Biochemist: The target is the bacterial UPF0235 protein A2Y83_04860: MIISIKVIPRAKKNEVIKIDEFHYRARIVAAPVDGKANNALIKFLSEYFGVGKSKISIIKGDRGREKVVELDGVTRI

The starting binder is a nanobody, numbered sequentially along its chain: DVQLVESGGGLVQPGGSLRLSCAASGRIPSKYFRGWFRQAPGKAREFVVAILPSGFTVDAVSLEGRFTISRDNAKNTVYLQINSLRPEDTAVYYCASGPPGASMESGNSGDIDYWGQGTLVTVSS

Predicted complex (target, then binder):
Amino acid sequence: MIISIKVIPRAKKNEVIKIDEFHYRARIVAAPVDGKANNALIKFLSEYFGVGKSKISIIKGDRGREKVVELDGVTRI
Amino acid sequence: DVQLVESGGGLVQPGGSLRLSCAASGRIPSKYFRGWFRQAPGKAREFVVAILPSGFTVDAVSLEGRFTISRDNAKNTVYLQINSLRPEDTAVYYCASGPPGASMESGNSGDIDYWGQGTLVTVSS
């Protein structure tokens, strides 16, 4: 499963808004230092989709605000 | 045995605000979400908002940010702040807890372990 996520770093709270099945907006408290914001996002995705962190890959936009993420083992019907 | 008990429902005017509470008796597993669902008359139960074990909150864009969940772990309680109430928000509001996953958004998910009995919110027209 592939989704798009717009990330807003340095937010006041960790909040995710589901726009539709494939598009999300994530407000993340962590600073926009590459590893920190990405790690917080992966933690959310692991919890929300119920998958291991090793099944989550940022395939585009690793350093950008517009990210494309692959979720291995998640199926939408 | 875990029981979830909602409180704070009632009759409110459009544009008003309301805070619902959900106290848990007993121990909820630490990896479970806490969340709120609602069911309007004649409608399917729908997801409103959840807070994940990490503290991330999740809500649907269609609710326009009017619904805010918070958690008080010392009181084993979650809250739902509802702002800018509209007549279409009239529903029975349920708190729930269960393992997170893709089906968390469904009010009919078989993976949600604990449900409250519900509290009615009526927004006058």

Structural biologist: Every structure and outcome we discuss is a computational prediction, not a measurement.

Biochemist: The first design changes the binder's aspartate 59 to asparagine, in CDR2. What does the aspartate touch, and how does the edit fare?

Structural biologist: Asp59 makes a backbone hydrogen bond with target Val16 and sits near the like-charged Glu15. The edit is predicted to improve binding, so this design becomes the parent, the base for further edits. Asn59 keeps that bond, adds a backbone bond to target Lys18 and rests against Ile17. Removing the charge probably relieves repulsion along this target strand.

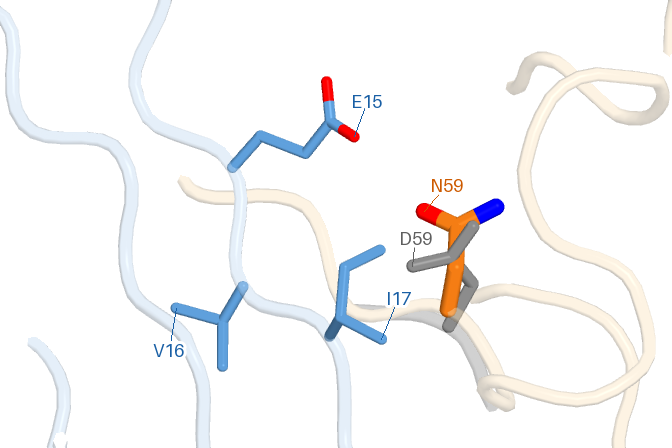
Aspartate 59 to asparagine beside target Glu15, Val16 and Ile17, with the old side chain gray, the new one orange and target residues blue. These views use one predicted model apiece and draw its polar contacts as dashes; the text goes by what most predictions agree on, which may be fewer bonds.

Biochemist: What about leucine 52 to glycine, with asparagine 59 to aspartate? Leu52, also in CDR2, lies against target Phe44, Glu47 and Tyr48, while Asn59 pairs with the strand.

Structural biologist: The pair ranks far worse. Gly52 only grazes Glu47, and Asp59 brings negative charge back beside Glu15. Lost hydrophobic packing and renewed repulsion probably both contribute.

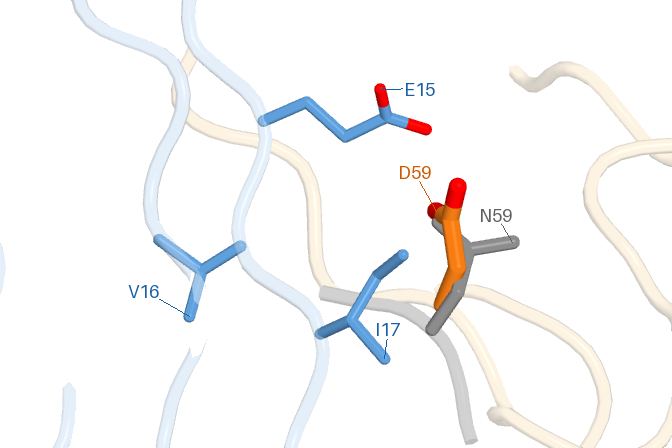
Asparagine 59 to aspartate, with target Glu15, Val16 and Ile17.

Biochemist: In CDR3, Gly101 hydrogen-bonds to the backbone of target Tyr48. What does glycine 101 to proline do?

Structural biologist: It is predicted to impair binding. Pro101 loses the bond and hardly reaches Tyr48. Proline has no amide hydrogen to donate, and this stretch of loop may also need glycine's small size or flexibility.

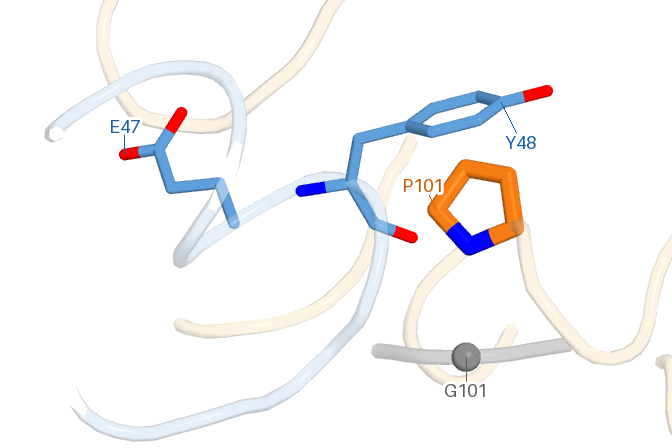
Glycine 101 to proline near target Glu47 and Tyr48, with the old binder laid onto the new pose.

Biochemist: And serine 54 to aspartate? This CDR2 serine touches target Lys43 and hydrogen-bonds to Glu47 through both backbone and side chain.

Structural biologist: By the model, that design is far less likely to bind. No reliable pose emerges, so there are no contacts to read. A carboxylate beside Glu47 would plausibly repel it, despite the nearby lysine.

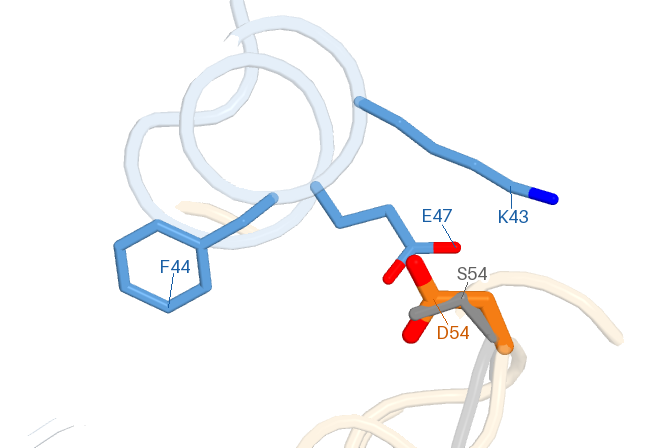
Serine 54 to aspartate, laid onto the parent's pose by target Lys43, Phe44 and Glu47.

Biochemist: Take asparagine 59 to tryptophan with proline 100 to valine. Asn59 contacts target Val16, Ile17 and Lys18; Pro100, in CDR3, just brushes Glu47 and Gly50.

Structural biologist: The ranking is essentially unchanged, and the parent stays. Trp59 keeps the backbone bonds but loses the Ile17 contact, while Val100 leans on Glu47. Binder Ala102 gains contacts as some CDR2 packing disappears, so gains and losses may cancel.

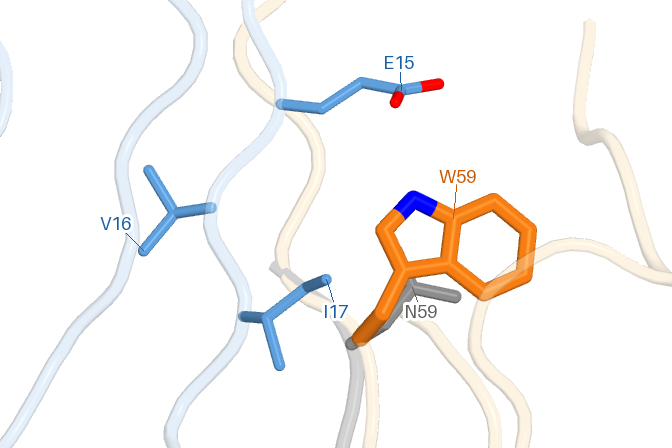
Asparagine 59 to tryptophan, with target Glu15, Val16 and Ile17.

Biochemist: How about serine 54 to alanine, removing the hydroxyl that bonds to target Glu47?

Structural biologist: Predicted binding stays about level, so we keep the parent. Ala54 still touches Lys43 and retains the backbone bond to Glu47. The hydroxyl appears dispensable.

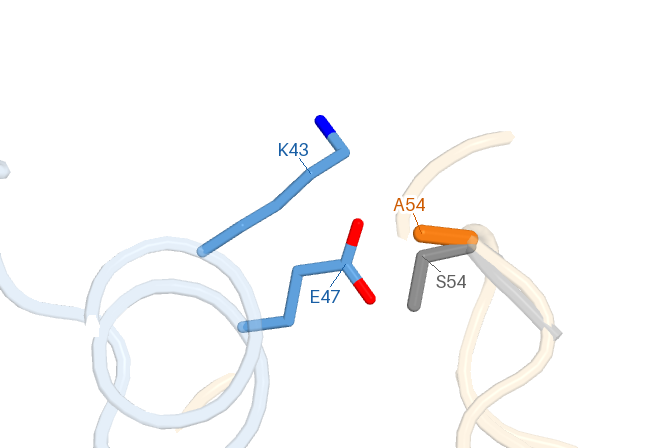
Serine 54 to alanine, with target Lys43 and Glu47.

Biochemist: Suppose we combine asparagine 59 to glutamine with glycine 101 to threonine. The old residues bond to the target backbone, Asn59 at Val16 and Lys18, Gly101 at Tyr48.

Structural biologist: That ranks worse. Those bonds all survive, and Gln59 still meets Ile17, so the contacts don't explain it. Threonine might strain a loop suited to glycine, but the two edits can't be separated.

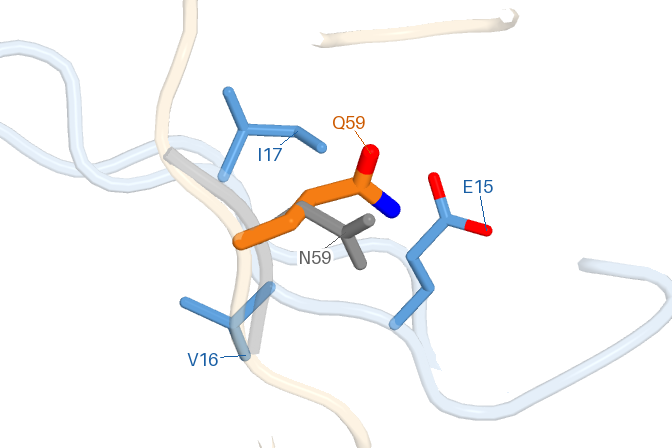
Asparagine 59 to glutamine, with target Glu15, Val16 and Ile17.

Biochemist: Now alanine 102 to proline with glycine 107 to valine, both in CDR3. In the parent, neither residue contacts the target consistently. What happens?

Structural biologist: This design is more likely to bind, by the model, and becomes the parent. Pro102 nestles against target Tyr48, Phe49 and Ile77, and its backbone bonds to Lys18. Val107 makes no lasting contact, and binder Asn59 and Val61 lose their backbone bonds to Lys18. Proline may fill a hydrophobic patch while stiffening the loop, though valine could contribute indirectly.

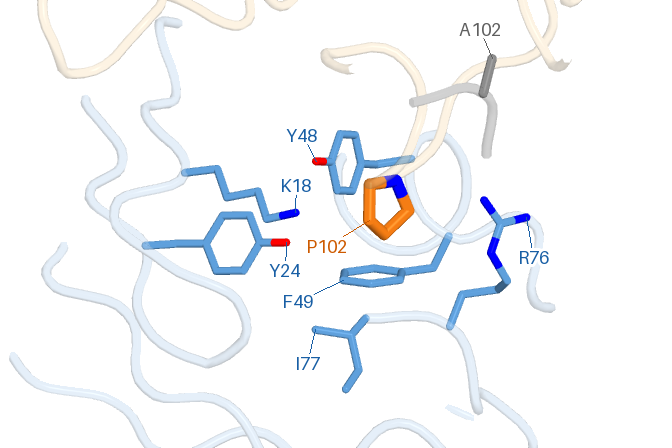
Alanine 102 to proline among target Lys18, Tyr24, Tyr48, Phe49, Arg76 and Ile77, with the old binder laid onto the new pose.

Biochemist: From that parent, what of leucine 52 to isoleucine with methionine 104 to glycine? Leu52 touches target Phe44, Glu47 and Tyr48, and CDR3's Met104 also rests on Tyr48.

Structural biologist: Together they are predicted to impair binding severely. Ile52 keeps Phe44 and Glu47 but misses Tyr48, Gly104 merely skims Lys18, and binder Pro102 loses Ile77. Uncovering Tyr48 is a likely cause, though neither edit can be singled out.

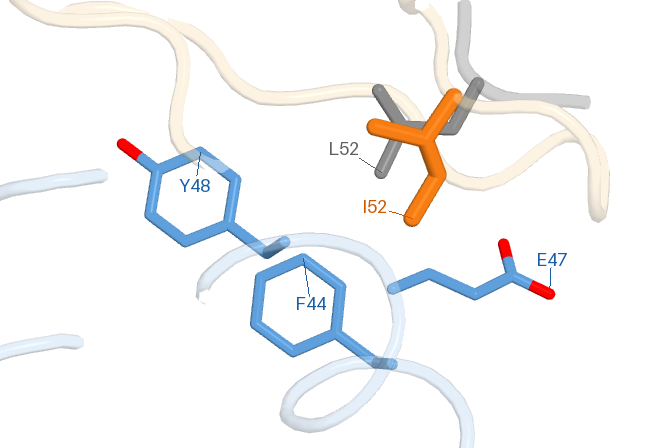
Leucine 52 to isoleucine, with target Phe44, Glu47 and Tyr48.

Biochemist: And glycine 101 to methionine, where the glycine still bonds to the backbone of target Tyr48?

Structural biologist: It ranks worse. Met101 loses the bond and scarcely contacts Tyr48. Every design replacing this glycine has fallen behind, including the threonine one that kept the bond, which suggests the loop prefers no side chain here.

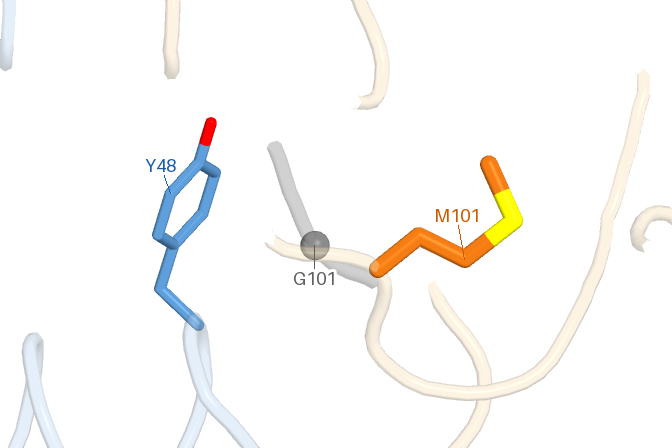
Glycine 101 to methionine, with target Tyr48.

Biochemist: What about proline 102 to aspartate? The proline sits against target Tyr48, Phe49 and Ile77, with a backbone bond to Lys18.

Structural biologist: The model makes binding less likely. Asp102 gives up those contacts for a salt bridge with target Arg76. An exposed ion pair probably cannot repay the lost hydrophobic packing, which supports a real role for the proline.

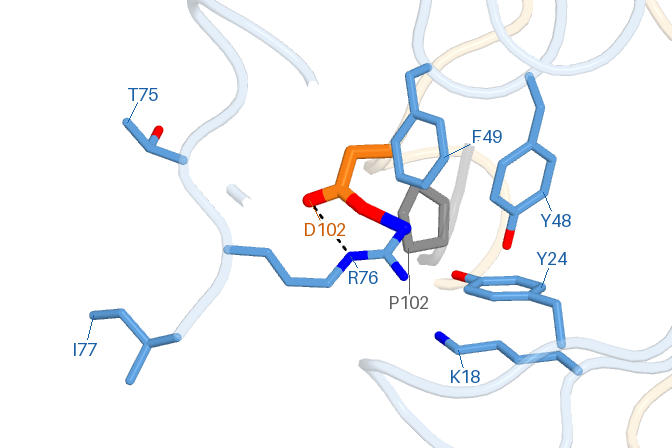
Proline 102 to aspartate, with target Lys18, Tyr48, Phe49, Arg76 and Ile77 among the surrounding residues.

Biochemist: Val58 in CDR2 lies against target Phe44 and Tyr48. How does valine 58 to tyrosine fare?

Structural biologist: It ranks far worse, and the model cannot place the binder with confidence. My inference is that a space suited to valine is too tight for an aromatic ring.

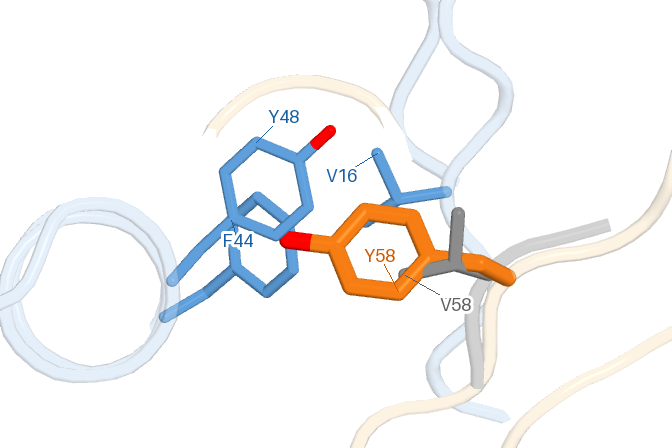
Valine 58 to tyrosine, laid onto the parent's pose by target Val16, Phe44 and Tyr48.

Biochemist: And serine 54 to glycine? In this parent, the serine's contacts are its hydrogen bonds to target Glu47.

Structural biologist: It makes little predicted difference, and the parent stands. Gly54 keeps the backbone bond. As with alanine, a small uncharged residue seems sufficient.

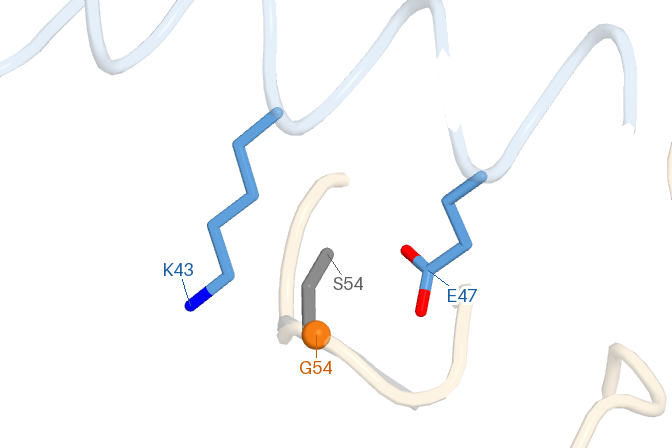
Serine 54 to glycine, with target Lys43 and Glu47.

Biochemist: Pro100 has only glancing contact with target Glu47 and Tyr48. What does proline 100 to leucine do?

Structural biologist: The edit is predicted to impair binding. Leu100 settles against Glu47, and binder Glu105 gains a salt bridge to Lys18, so the contacts offer no clear explanation. Proline may help shape the loop, although the earlier design containing valine here held level.

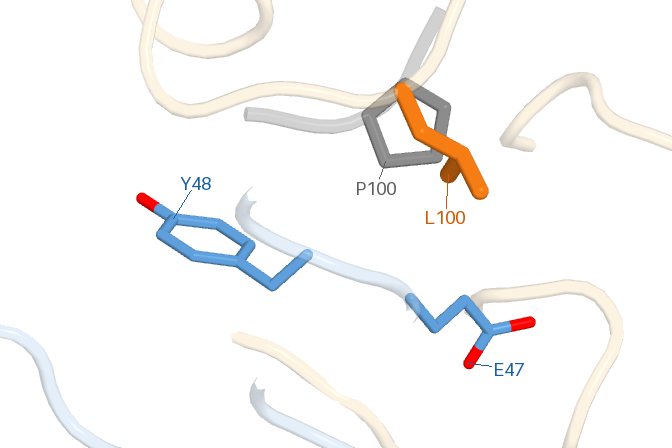
Proline 100 to leucine, with target Glu47 and Tyr48.

Biochemist: Consider asparagine 59 to glutamate, where the asparagine now holds just its backbone bond to target Val16.

Structural biologist: Binding becomes far less likely, by the model, with no dependable pose. This echoes aspartate at the same position: negative charge near target Glu15 probably disfavors the strand pairing.

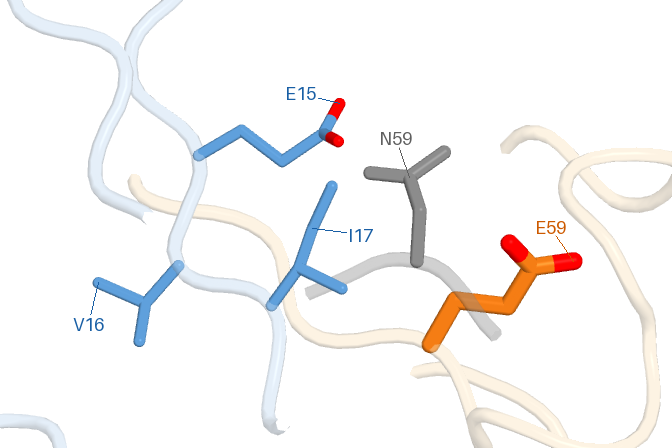
Asparagine 59 to glutamate, with target Glu15, Val16 and Ile17.

Biochemist: What about phenylalanine 56 to leucine? This CDR2 ring touches target Asn14, Val16, Ala40 and Phe44, between strand and helix.

Structural biologist: That design ranks far worse. Leu56 keeps Asn14, Val16 and Phe44 and picks up Glu15, but no longer reaches Ala40. Binder Leu52 and Val58 also lose Phe44, and Pro102 loses Tyr48. The larger ring seems to seat the whole hydrophobic cluster.

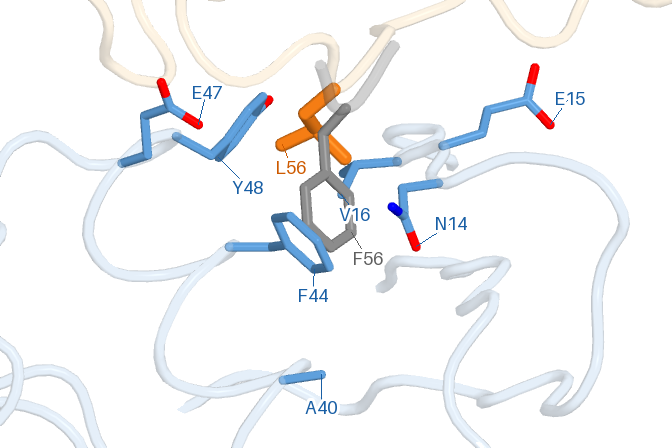
Phenylalanine 56 to leucine, with target Asn14, Glu15, Val16, Ala40, Phe44, Glu47 and Tyr48.

Biochemist: And phenylalanine 56 to glutamate, in that same groove by target Val16, Ala40 and Phe44?

Structural biologist: A large loss of binding is predicted, and no trustworthy pose remains. Glutamate removes the ring and would probably bury a charge among nonpolar side chains.

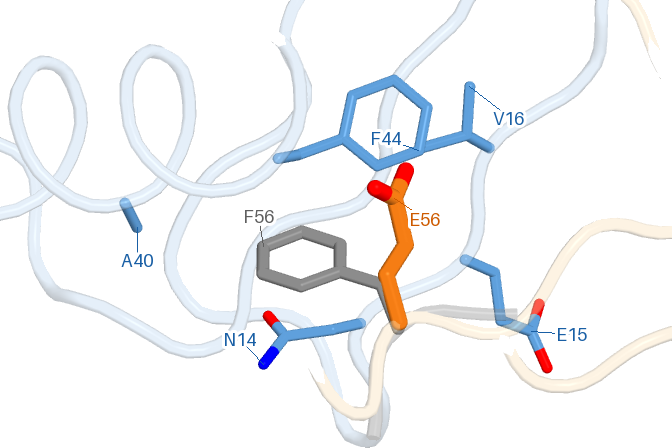
Phenylalanine 56 to glutamate, laid onto the parent's pose by target Asn14, Glu15, Val16, Ala40 and Phe44.

Biochemist: What about threonine 57 to alanine with proline 100 to phenylalanine? Thr57 in CDR2 pairs with the backbone of target Asn14 and Val16; Pro100 lightly touches Glu47 and Tyr48.

Structural biologist: The combination ranks far worse. Ala57 keeps the backbone bonds. Phe100 lies against Tyr48, while binder Gly101 and Met104 lose their hold on it. The ring may displace them, and alanine favors a strand less than threonine does, so either edit could be responsible.

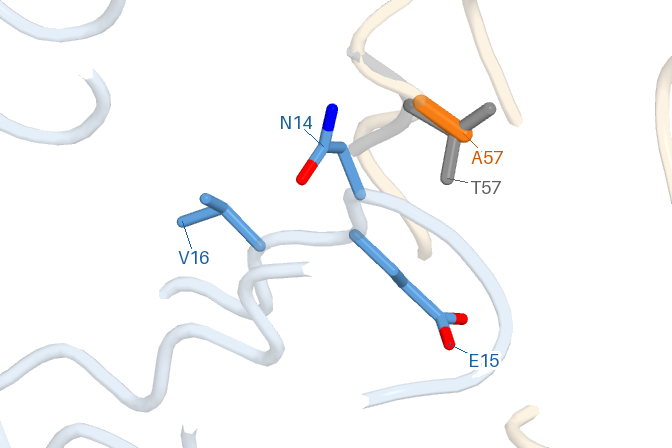
Threonine 57 to alanine, with target Asn14, Glu15 and Val16.

Biochemist: Which design is best overall?

Structural biologist: The one carrying aspartate 59 to asparagine, alanine 102 to proline and glycine 107 to valine. It ranks far better than the start, with a confidently predicted interface: DVQLVESGGGLVQPGGSLRLSCAASGRIPSKYFRGWFRQAPGKAREFVVAILPSGFTVNAVSLEGRFTISRDNAKNTVYLQINSLRPEDTAVYYCASGPPGPSMESVNSGDIDYWGQGTLVTVSS

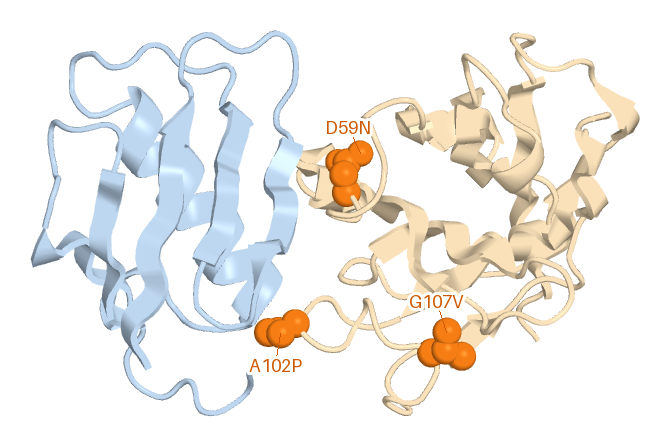
The final complex, target pale blue and binder pale orange, with side chains that differ from the start as orange spheres.

Biochemist: So what does this target want from a binder?

Structural biologist: The predictions favor a CDR2 that pairs with the target backbone at Asn14 and Val16, through binder Thr57 and Asn59, and sets hydrophobic side chains against the helix bearing Phe44 and Tyr48. That means an aromatic ring at binder position 56, a compact valine at 58 and probably leucine at 52. Position 54 suits a small neutral residue whose backbone can bond to target Glu47.

In CDR3, they favor proline at 100, glycine at 101, and proline at 102 against target Tyr48, Phe49 and Ile77, probably with Met104 also covering Tyr48. They disfavor acidic residues at binder positions 54, 56 and 59, bulk at 58, and trading the hydrophobic contacts at 102 for a salt bridge.